# An antibody Fv against the sulfurtransferase GlpE

The target was the thiosulfate sulfurtransferase GlpE from Mycobacteriales: MSRIDRILDAARSRYRRLPADEVPEALRRGAVLVDIRPQAQRAREGEVPGALVIERNVLEWRCDPTSDARLPQAVDDDVEWVILCSEGYTSSLAAAVLLDLGLHRATDVIGGYHALQAAVLLAELEPLGRC

The starting binder was an antibody Fv: VH: EVQLVQSGAEVKKPGASVKVSCKASGYTLTDYAIHWVRQAPGQGLEWIGYIYALVDITTYRRKFQGRVTMTADTSTSTVYMELSSLRSEDTAVYYCARLDFTLARFDYWGQGTLVTVSS VL: DVQVTQSPSSLSASVGDRVTITCRSSQSLQYSNGKNRLSWYLHKPGKAPQLLIYEASNRASGVPDRFSGSGSGTDFTLTISSLQPEDFATYYCQQARGGTWTFGQGTKVEIK

Folding the sequences together gives this model.
Amino acid sequence: MSRIDRILDAARSRYRRLPADEVPEALRRGAVLVDIRPQAQRAREGEVPGALVIERNVLEWRCDPTSDARLPQAVDDDVEWVILCSEGYTSSLAAAVLLDLGLHRATDVIGGYHALQAAVLLAELEPLGRC
Amino acid sequence: EVQLVQSGAEVKKPGASVKVSCKASGYTLTDYAIHWVRQAPGQGLEWIGYIYALVDITTYRRKFQGRVTMTADTSTSTVYMELSSLRSEDTAVYYCARLDFTLARFDYWGQGTLVTVSS
Amino acid sequence: DVQVTQSPSSLSASVGDRVTITCRSSQSLQYSNGKNRLSWYLHKPGKAPQLLIYEASNRASGVPDRFSGSGSGTDFTLTISSLQPEDFATYYCQQARGGTWTFGQGTKVEIK
Repeated sequence: MSRIDRILDAARSRYRRLPADEVPEALRRGAVLVDIRPQAQRAREGEVPGALVIERNVLEWRCDPTSDARLPQAVDDDVEWVILCSEGYTSSLAAAVLLDLGLHRATDVIGGYHALQAAVLLAELEPLGRC
Repeated sequence: EVQLVQSGAEVKKPGASVKVSCKASGYTLTDYAIHWVRQAPGQGLEWIGYIYALVDITTYRRKFQGRVTMTADTSTSTVYMELSSLRSEDTAVYYCARLDFTLARFDYWGQGTLVTVSS
Repeated sequence: DVQVTQSPSSLSASVGDRVTITCRSSQSLQYSNGKNRLSWYLHKPGKAPQLLIYEASNRASGVPDRFSGSGSGTDFTLTISSLQPEDFATYYCQQARGGTWTFGQGTKVEIK
């Protein structure tokens, strides 16, 4: 087992990861889906309708309700942040960092974009654009 | 020409396991998900789950969670479905089917594999 | 899980008859883009299922124009305008919304 695999396992032990087929219901209950993929990756793979695009390198500042750079959706520590990457690896690390910030409802999507694609869920993801 | 060719019929005892293969040809296996669907005698079609070999993602219907495992061998363009702890009600014809992600439809099907579970 | 229910469970018909089969879903199958995640399949004993209709109303390649699909939301219909000898089979609707896949119980179309 590699060192990064151990870190991933530790991150994933701190919360319940979200299966792709549960993402639409999460959005209906007010979760905020966040696509952390860089632009080049989104261009190659495809966009996720209904997701906020927050690239990985600024994520923490956008989601932290005490940050001057926070998004309007970052209203308090109770926001359910659902983090999405291509395959569901770096999103687990990102979710864990958000938990470290006190965002106790942070989670990620098992299998990322490709899991949503395989389940044919991309078209079902409507923007919930409000808090 | 797209084809899905399945392994032959199986006869099993209750409590055993069965592993059905589905060999894809005429397209690249990793470009599509492969679903498994069964039909028990006198009953309709029942969805079991799928595998997306590109990223090794599997999803199973809750009823089968814990008893079904789907795997892929991309070097032979073959997917497998293994069902364990077999019961008589698992007697069915098992089909693999290719999903078109854009249109959410099963465009090509295997010929079916009869699995008979009898004591 | 989204449930789909077909009606009737079986019917008897003659060559040349117009046949109508309905499928009702427990939840809407319509997306915001107006498209519906509902397909129809034909299944004969000993054969693989065959796709007839996808997205509620589109005929699959090679499917004769006597097959048509209609409906939206929760209520869908498959119509065979003039039944042919090769059309005696079991017909299934199938939903693909919410990351799950559910077939109706089937409608067996038998020769009268």

Binder residues carry HC or LC for the heavy or light chain, and unprefixed residues belong to the target. Numbering is sequential along each chain. All structures and binding effects were model predictions, and experiments might show otherwise.

The site was largely helical. The HC loops covered H114, A115, Q117 and A118, along with the loop residues E87 and G111. The LC loops met A119, V120, A123 and E124, the last forming a salt bridge with LC R97. Each candidate was compared with its parent, the best design up to that point.

## The surface around A118 and A119

The first candidate carried LC G99R, at a CDR-L3 glycine that grazed A119, L121 and E124. Where this mutation was made, predicted affinity slipped, and the parent was kept. The arginine could not be placed reliably, though a long, charged side chain may have been hard to accommodate there.

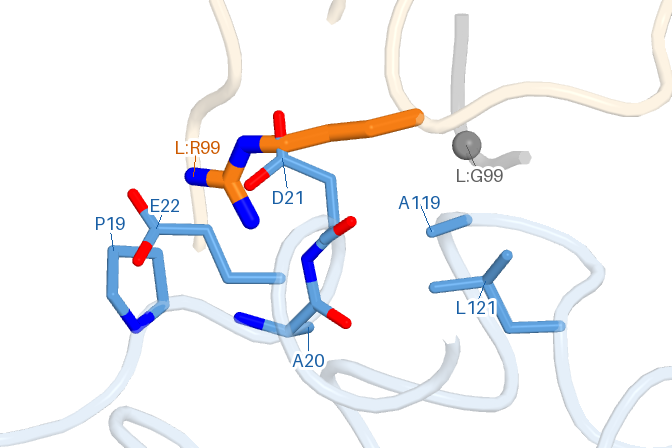
LC G99R laid onto the parent's pose near D21, A119 and L121, with the old side chain gray, the new one orange and target residues blue. Dashes in these pictures mark polar contacts in a single prediction; the text counts only contacts that most of the models share.

HC A33P changed a CDR-H1 alanine that had no stable contact with the target. Upon this mutation, the complex was predicted to form more readily, and the candidate became the parent. Proline packed against A118, while HC Y50 eased off A118 and HC I57 off G111. The compact ring probably suited the target's methyl group and may also have stiffened the loop.

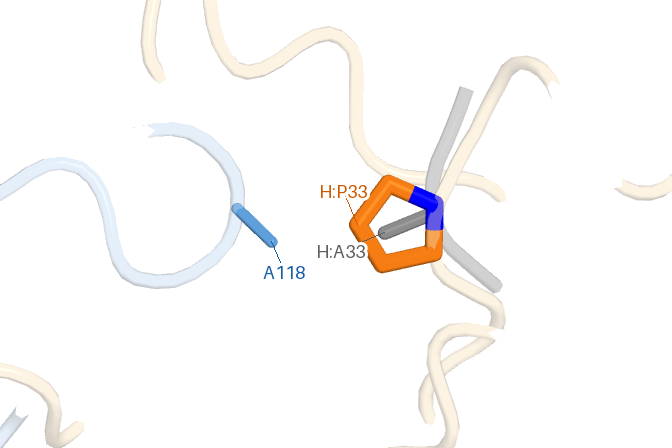
HC A33P beside A118.

HC P33D then exchanged that proline on A118 for aspartate. It seemed that this left predicted affinity far lower, so proline stayed. The model gave no dependable pose, but a carboxylate would plausibly lose water beside alanine without gaining a polar partner.

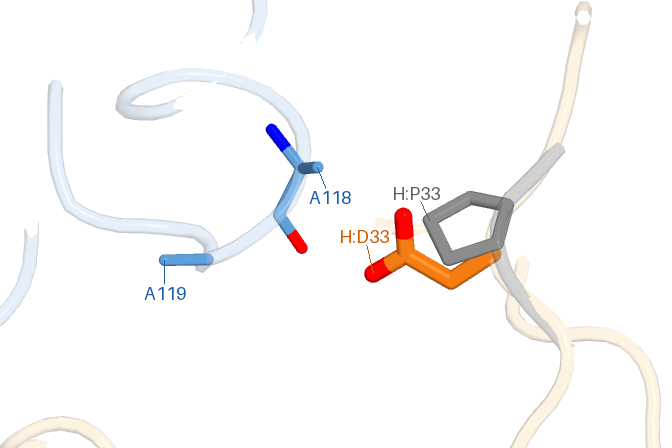
HC P33D laid onto the parent's pose near A118 and A119.

## The HC loops along I110 to A118

HC I57V shortened a CDR-H2 side chain that rested on A115. For predicted binding, the mutation was beneficial, and it was carried forward. Valine only brushed I110, G111 and A115, so added packing did not explain the gain. Perhaps the smaller residue let the loop settle more comfortably.

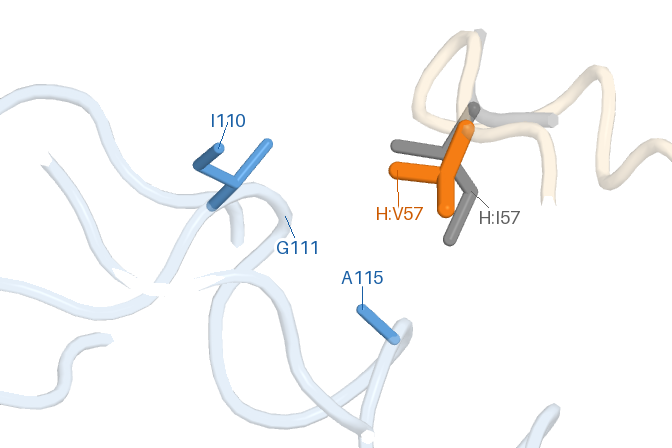
HC I57V with I110, G111 and A115.

The next candidate combined HC Y50L and HC Y52M in CDR-H2. The first tyrosine lightly touched A118 and A119, and the second lay against H114 and A118. For this variant, computed affinity fell far below that of the parent, which was retained. Leucine found no steady contact, methionine kept only A118, and LC R37 lost its hydrogen bond to the V120 backbone. Thinner coverage of the helix was a likely cause, though neither mutation could be blamed alone.

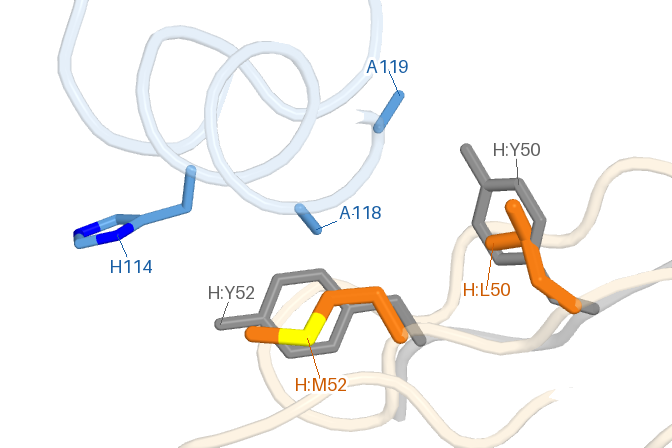
HC Y50L and HC Y52M with H114, A118 and A119.

HC F101G removed the CDR-H3 ring that covered Q117 and A118. Where glycine was introduced, modelled affinity dropped steeply, and the parent stood. No trustworthy pose emerged. The mutation presumably cost a broad nonpolar contact and loosened the loop.

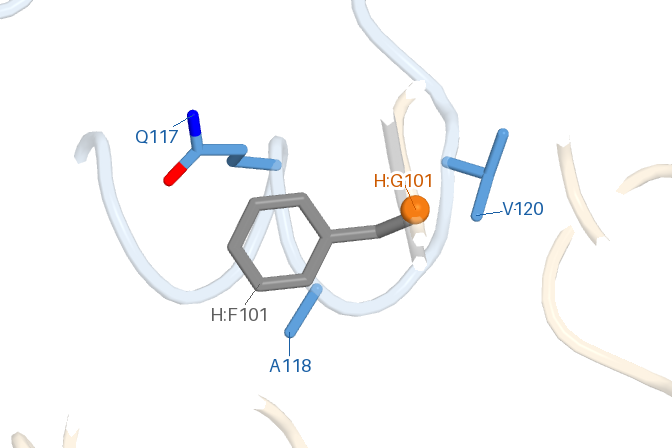
HC F101G with Q117, A118 and V120.

HC Y50Q, HC L54S and LC A96R came together. In the parent, HC Y50 skimmed A118 and A119, HC L54 packed against H114, and LC A96 in CDR-L3 had no regular partner. Upon these mutations, the complex was expected to form much less readily, and none was kept. Neither new HC residue held a contact, and the arginine merely grazed V120 and E124. HC T59 gained packing on D21, but LC R37 lost both its packing and its hydrogen bond at V120. These scattered changes suggested a shifted fit, with no single cause isolated.

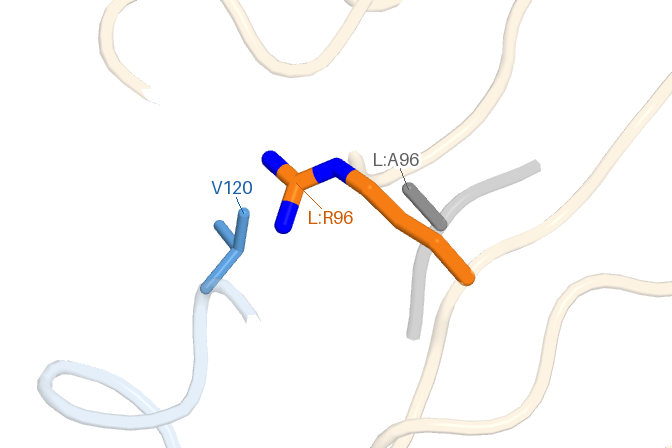
LC A96R beside V120.

HC Y52L and HC L54K replaced two residues that lay on H114, the tyrosine also covering A118. The pair appeared to leave predicted affinity higher, and both entered the parent. Leucine kept H114 and A118, and lysine kept H114, probably through its hydrocarbon stem. Elsewhere, the hydrogen bonds from LC S32 to E126 and from LC R37 to V120 were lost, as was the packing of LC W101 on V120. The contacts thus left the gain unexplained, but HC position 52 evidently did not require a ring.

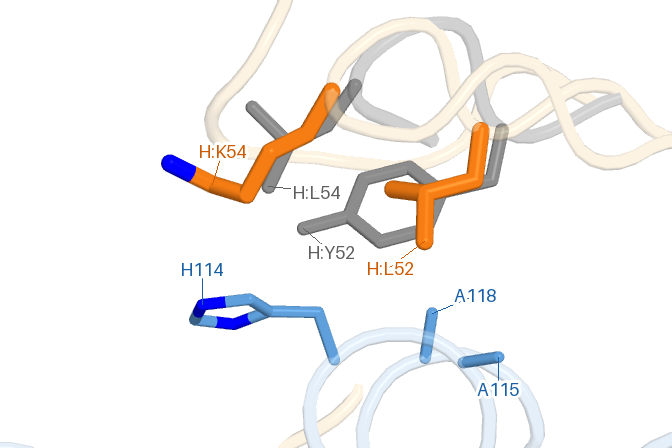
HC Y52L and HC L54K with H114, A115 and A118.

HC V57M and HC F101I altered the valine, which by then rested on I110, and the phenylalanine over Q117 and A118. For modelled binding, the combination was strongly detrimental, and it was dropped. Methionine packed against A115 instead of I110, while isoleucine kept both of the ring's partners. A branched side chain may have covered them less well, or methionine may have crowded its site.

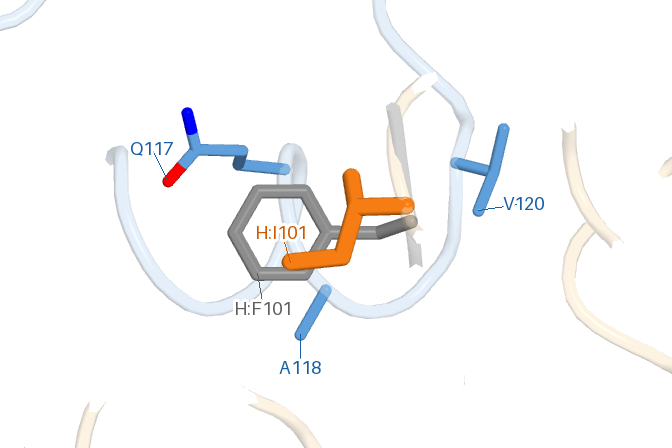
HC F101I with Q117, A118 and V120.

## The CDR-L3 backbone at E124

LC G98N added a side chain to a glycine whose backbone hydrogen-bonded to E124. For this candidate, predicted affinity stayed about level, and the parent was unchanged. The backbone bond survived, LC R37 regained its bond to V120, and LC W101 traded A119 for V120. A contact made through the main chain probably left some freedom in the choice of side chain.

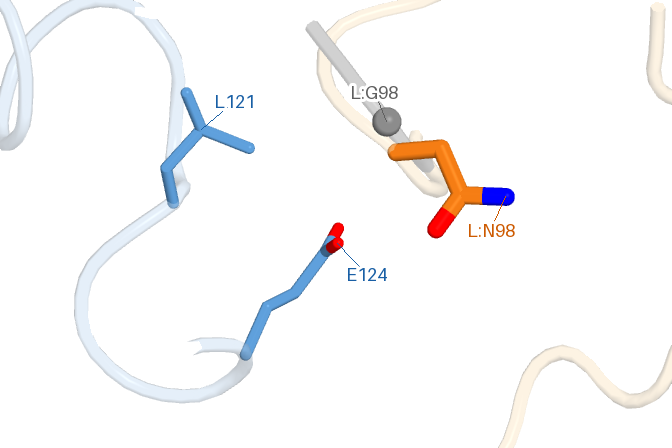
LC G98N with L121 and E124.

## The HC face from E87 to V120

HC Y50I replaced a tyrosine whose only remaining contact was a light touch on A119. Where isoleucine stood instead, computed affinity slid sharply, so tyrosine remained. Isoleucine grazed A118, LC S32 bonded to E126, and LC W101 moved from A119 to V120. These small changes did not account for so large a loss. The tyrosine may have supported neighbouring loops, which would fit the poor results of the candidates with leucine or glutamine there.

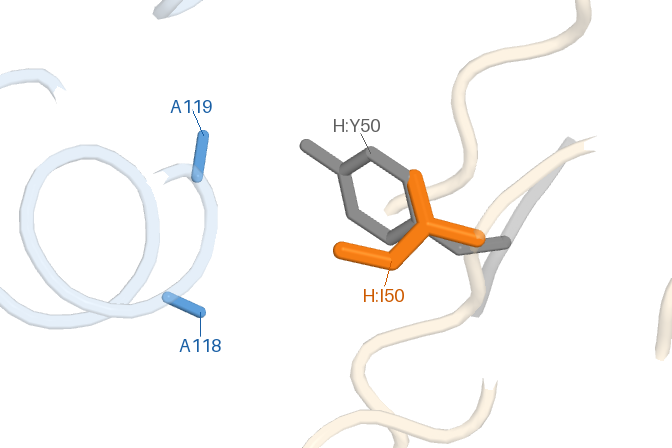
HC Y50I with A118 and A119.

HC P33M, HC V55R and HC A104Y enlarged one residue in each HC loop. Proline had packed against A118, valine against E87 and G111, and alanine against V120. Upon these mutations, the complex was predicted to form far less readily, and all three were discarded. Without a reliable pose, crowding was only a plausible explanation, and any attraction between arginine and E87 was apparently insufficient.

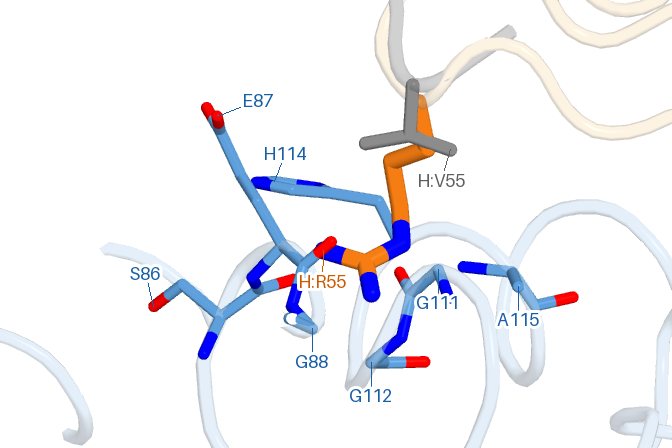
HC V55R laid onto the parent's pose near E87, G111, H114 and A115.

## The LC loops along A123 to P127

Another candidate joined LC Y31L and LC N33D in CDR-L1 with LC G98Y. LC Y31 had packed against A123 and E124 and hydrogen-bonded to E124 and the V120 backbone. LC N33 had no lasting contact, and LC G98 made its backbone bond to E124. Together the mutations seemed to leave predicted affinity higher, and this candidate became the parent. Leucine kept only the packing on E124, aspartate made no steady contact, and LC Y98 preserved the backbone bond. The contacts offered no clear reason for the gain, and no one mutation could take the credit.

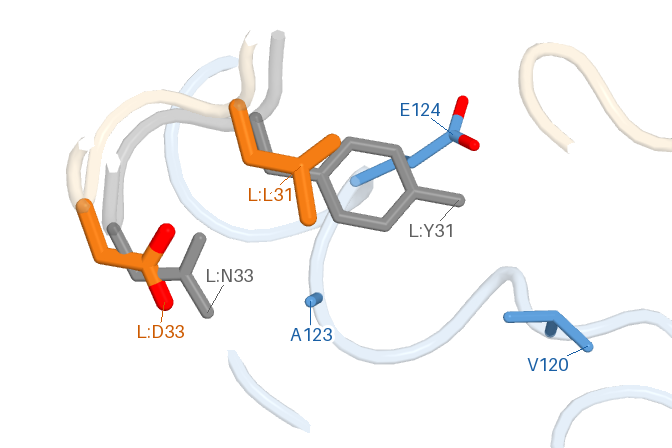
LC Y31L and LC N33D with V120, A123 and E124.

LC S32Y enlarged a CDR-L1 serine that just reached P127. For predicted binding, it was roughly neutral, and serine was kept. Tyrosine lay against A123, E126 and P127 and hydrogen-bonded to E126. At this edge of the site, the new contacts may only have repaid the cost of desolvating and ordering a large side chain.

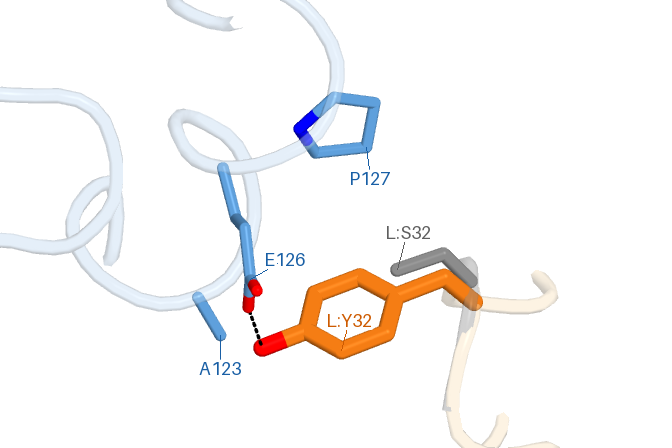
LC S32Y with A123, E126 and P127.

## The whole interface

The best design carried HC A33P, HC Y52L, HC L54K, HC I57V, LC Y31L, LC N33D and LC G98Y, and was predicted to bind far better than the start.

Its sequence was: VH: EVQLVQSGAEVKKPGASVKVSCKASGYTLTDYPIHWVRQAPGQGLEWIGYILAKVDVTTYRRKFQGRVTMTADTSTSTVYMELSSLRSEDTAVYYCARLDFTLARFDYWGQGTLVTVSS VL: DVQVTQSPSSLSASVGDRVTITCRSSQSLQLSDGKNRLSWYLHKPGKAPQLLIYEASNRASGVPDRFSGSGSGTDFTLTISSLQPEDFATYYCQQARYGTWTFGQGTKVEIK

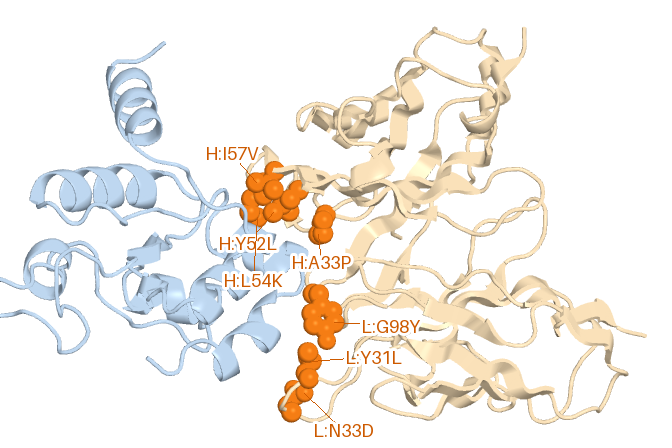
The final complex, with the target pale blue, the binder pale orange and side chains that differ from the start as orange spheres.

The predictions favored close, largely nonpolar packing from H114 to A118, with proline at HC 33, leucine at HC 52 paired with lysine at HC 54, and phenylalanine at HC 101. Compact valines at HC 55 and HC 57 met the target loops, and tyrosine was preferred at HC 50 despite little direct contact.

In the favored LC arrangement, E124 was held by the LC R97 salt bridge, LC L31 packing and the backbone of LC Y98, while LC W101 and LC R37 covered A119 and V120. The predictions argued against aspartate at HC 33, arginine at LC 99, removing the ring at HC 50 or HC 101, and enlarging several small HC contact residues at once.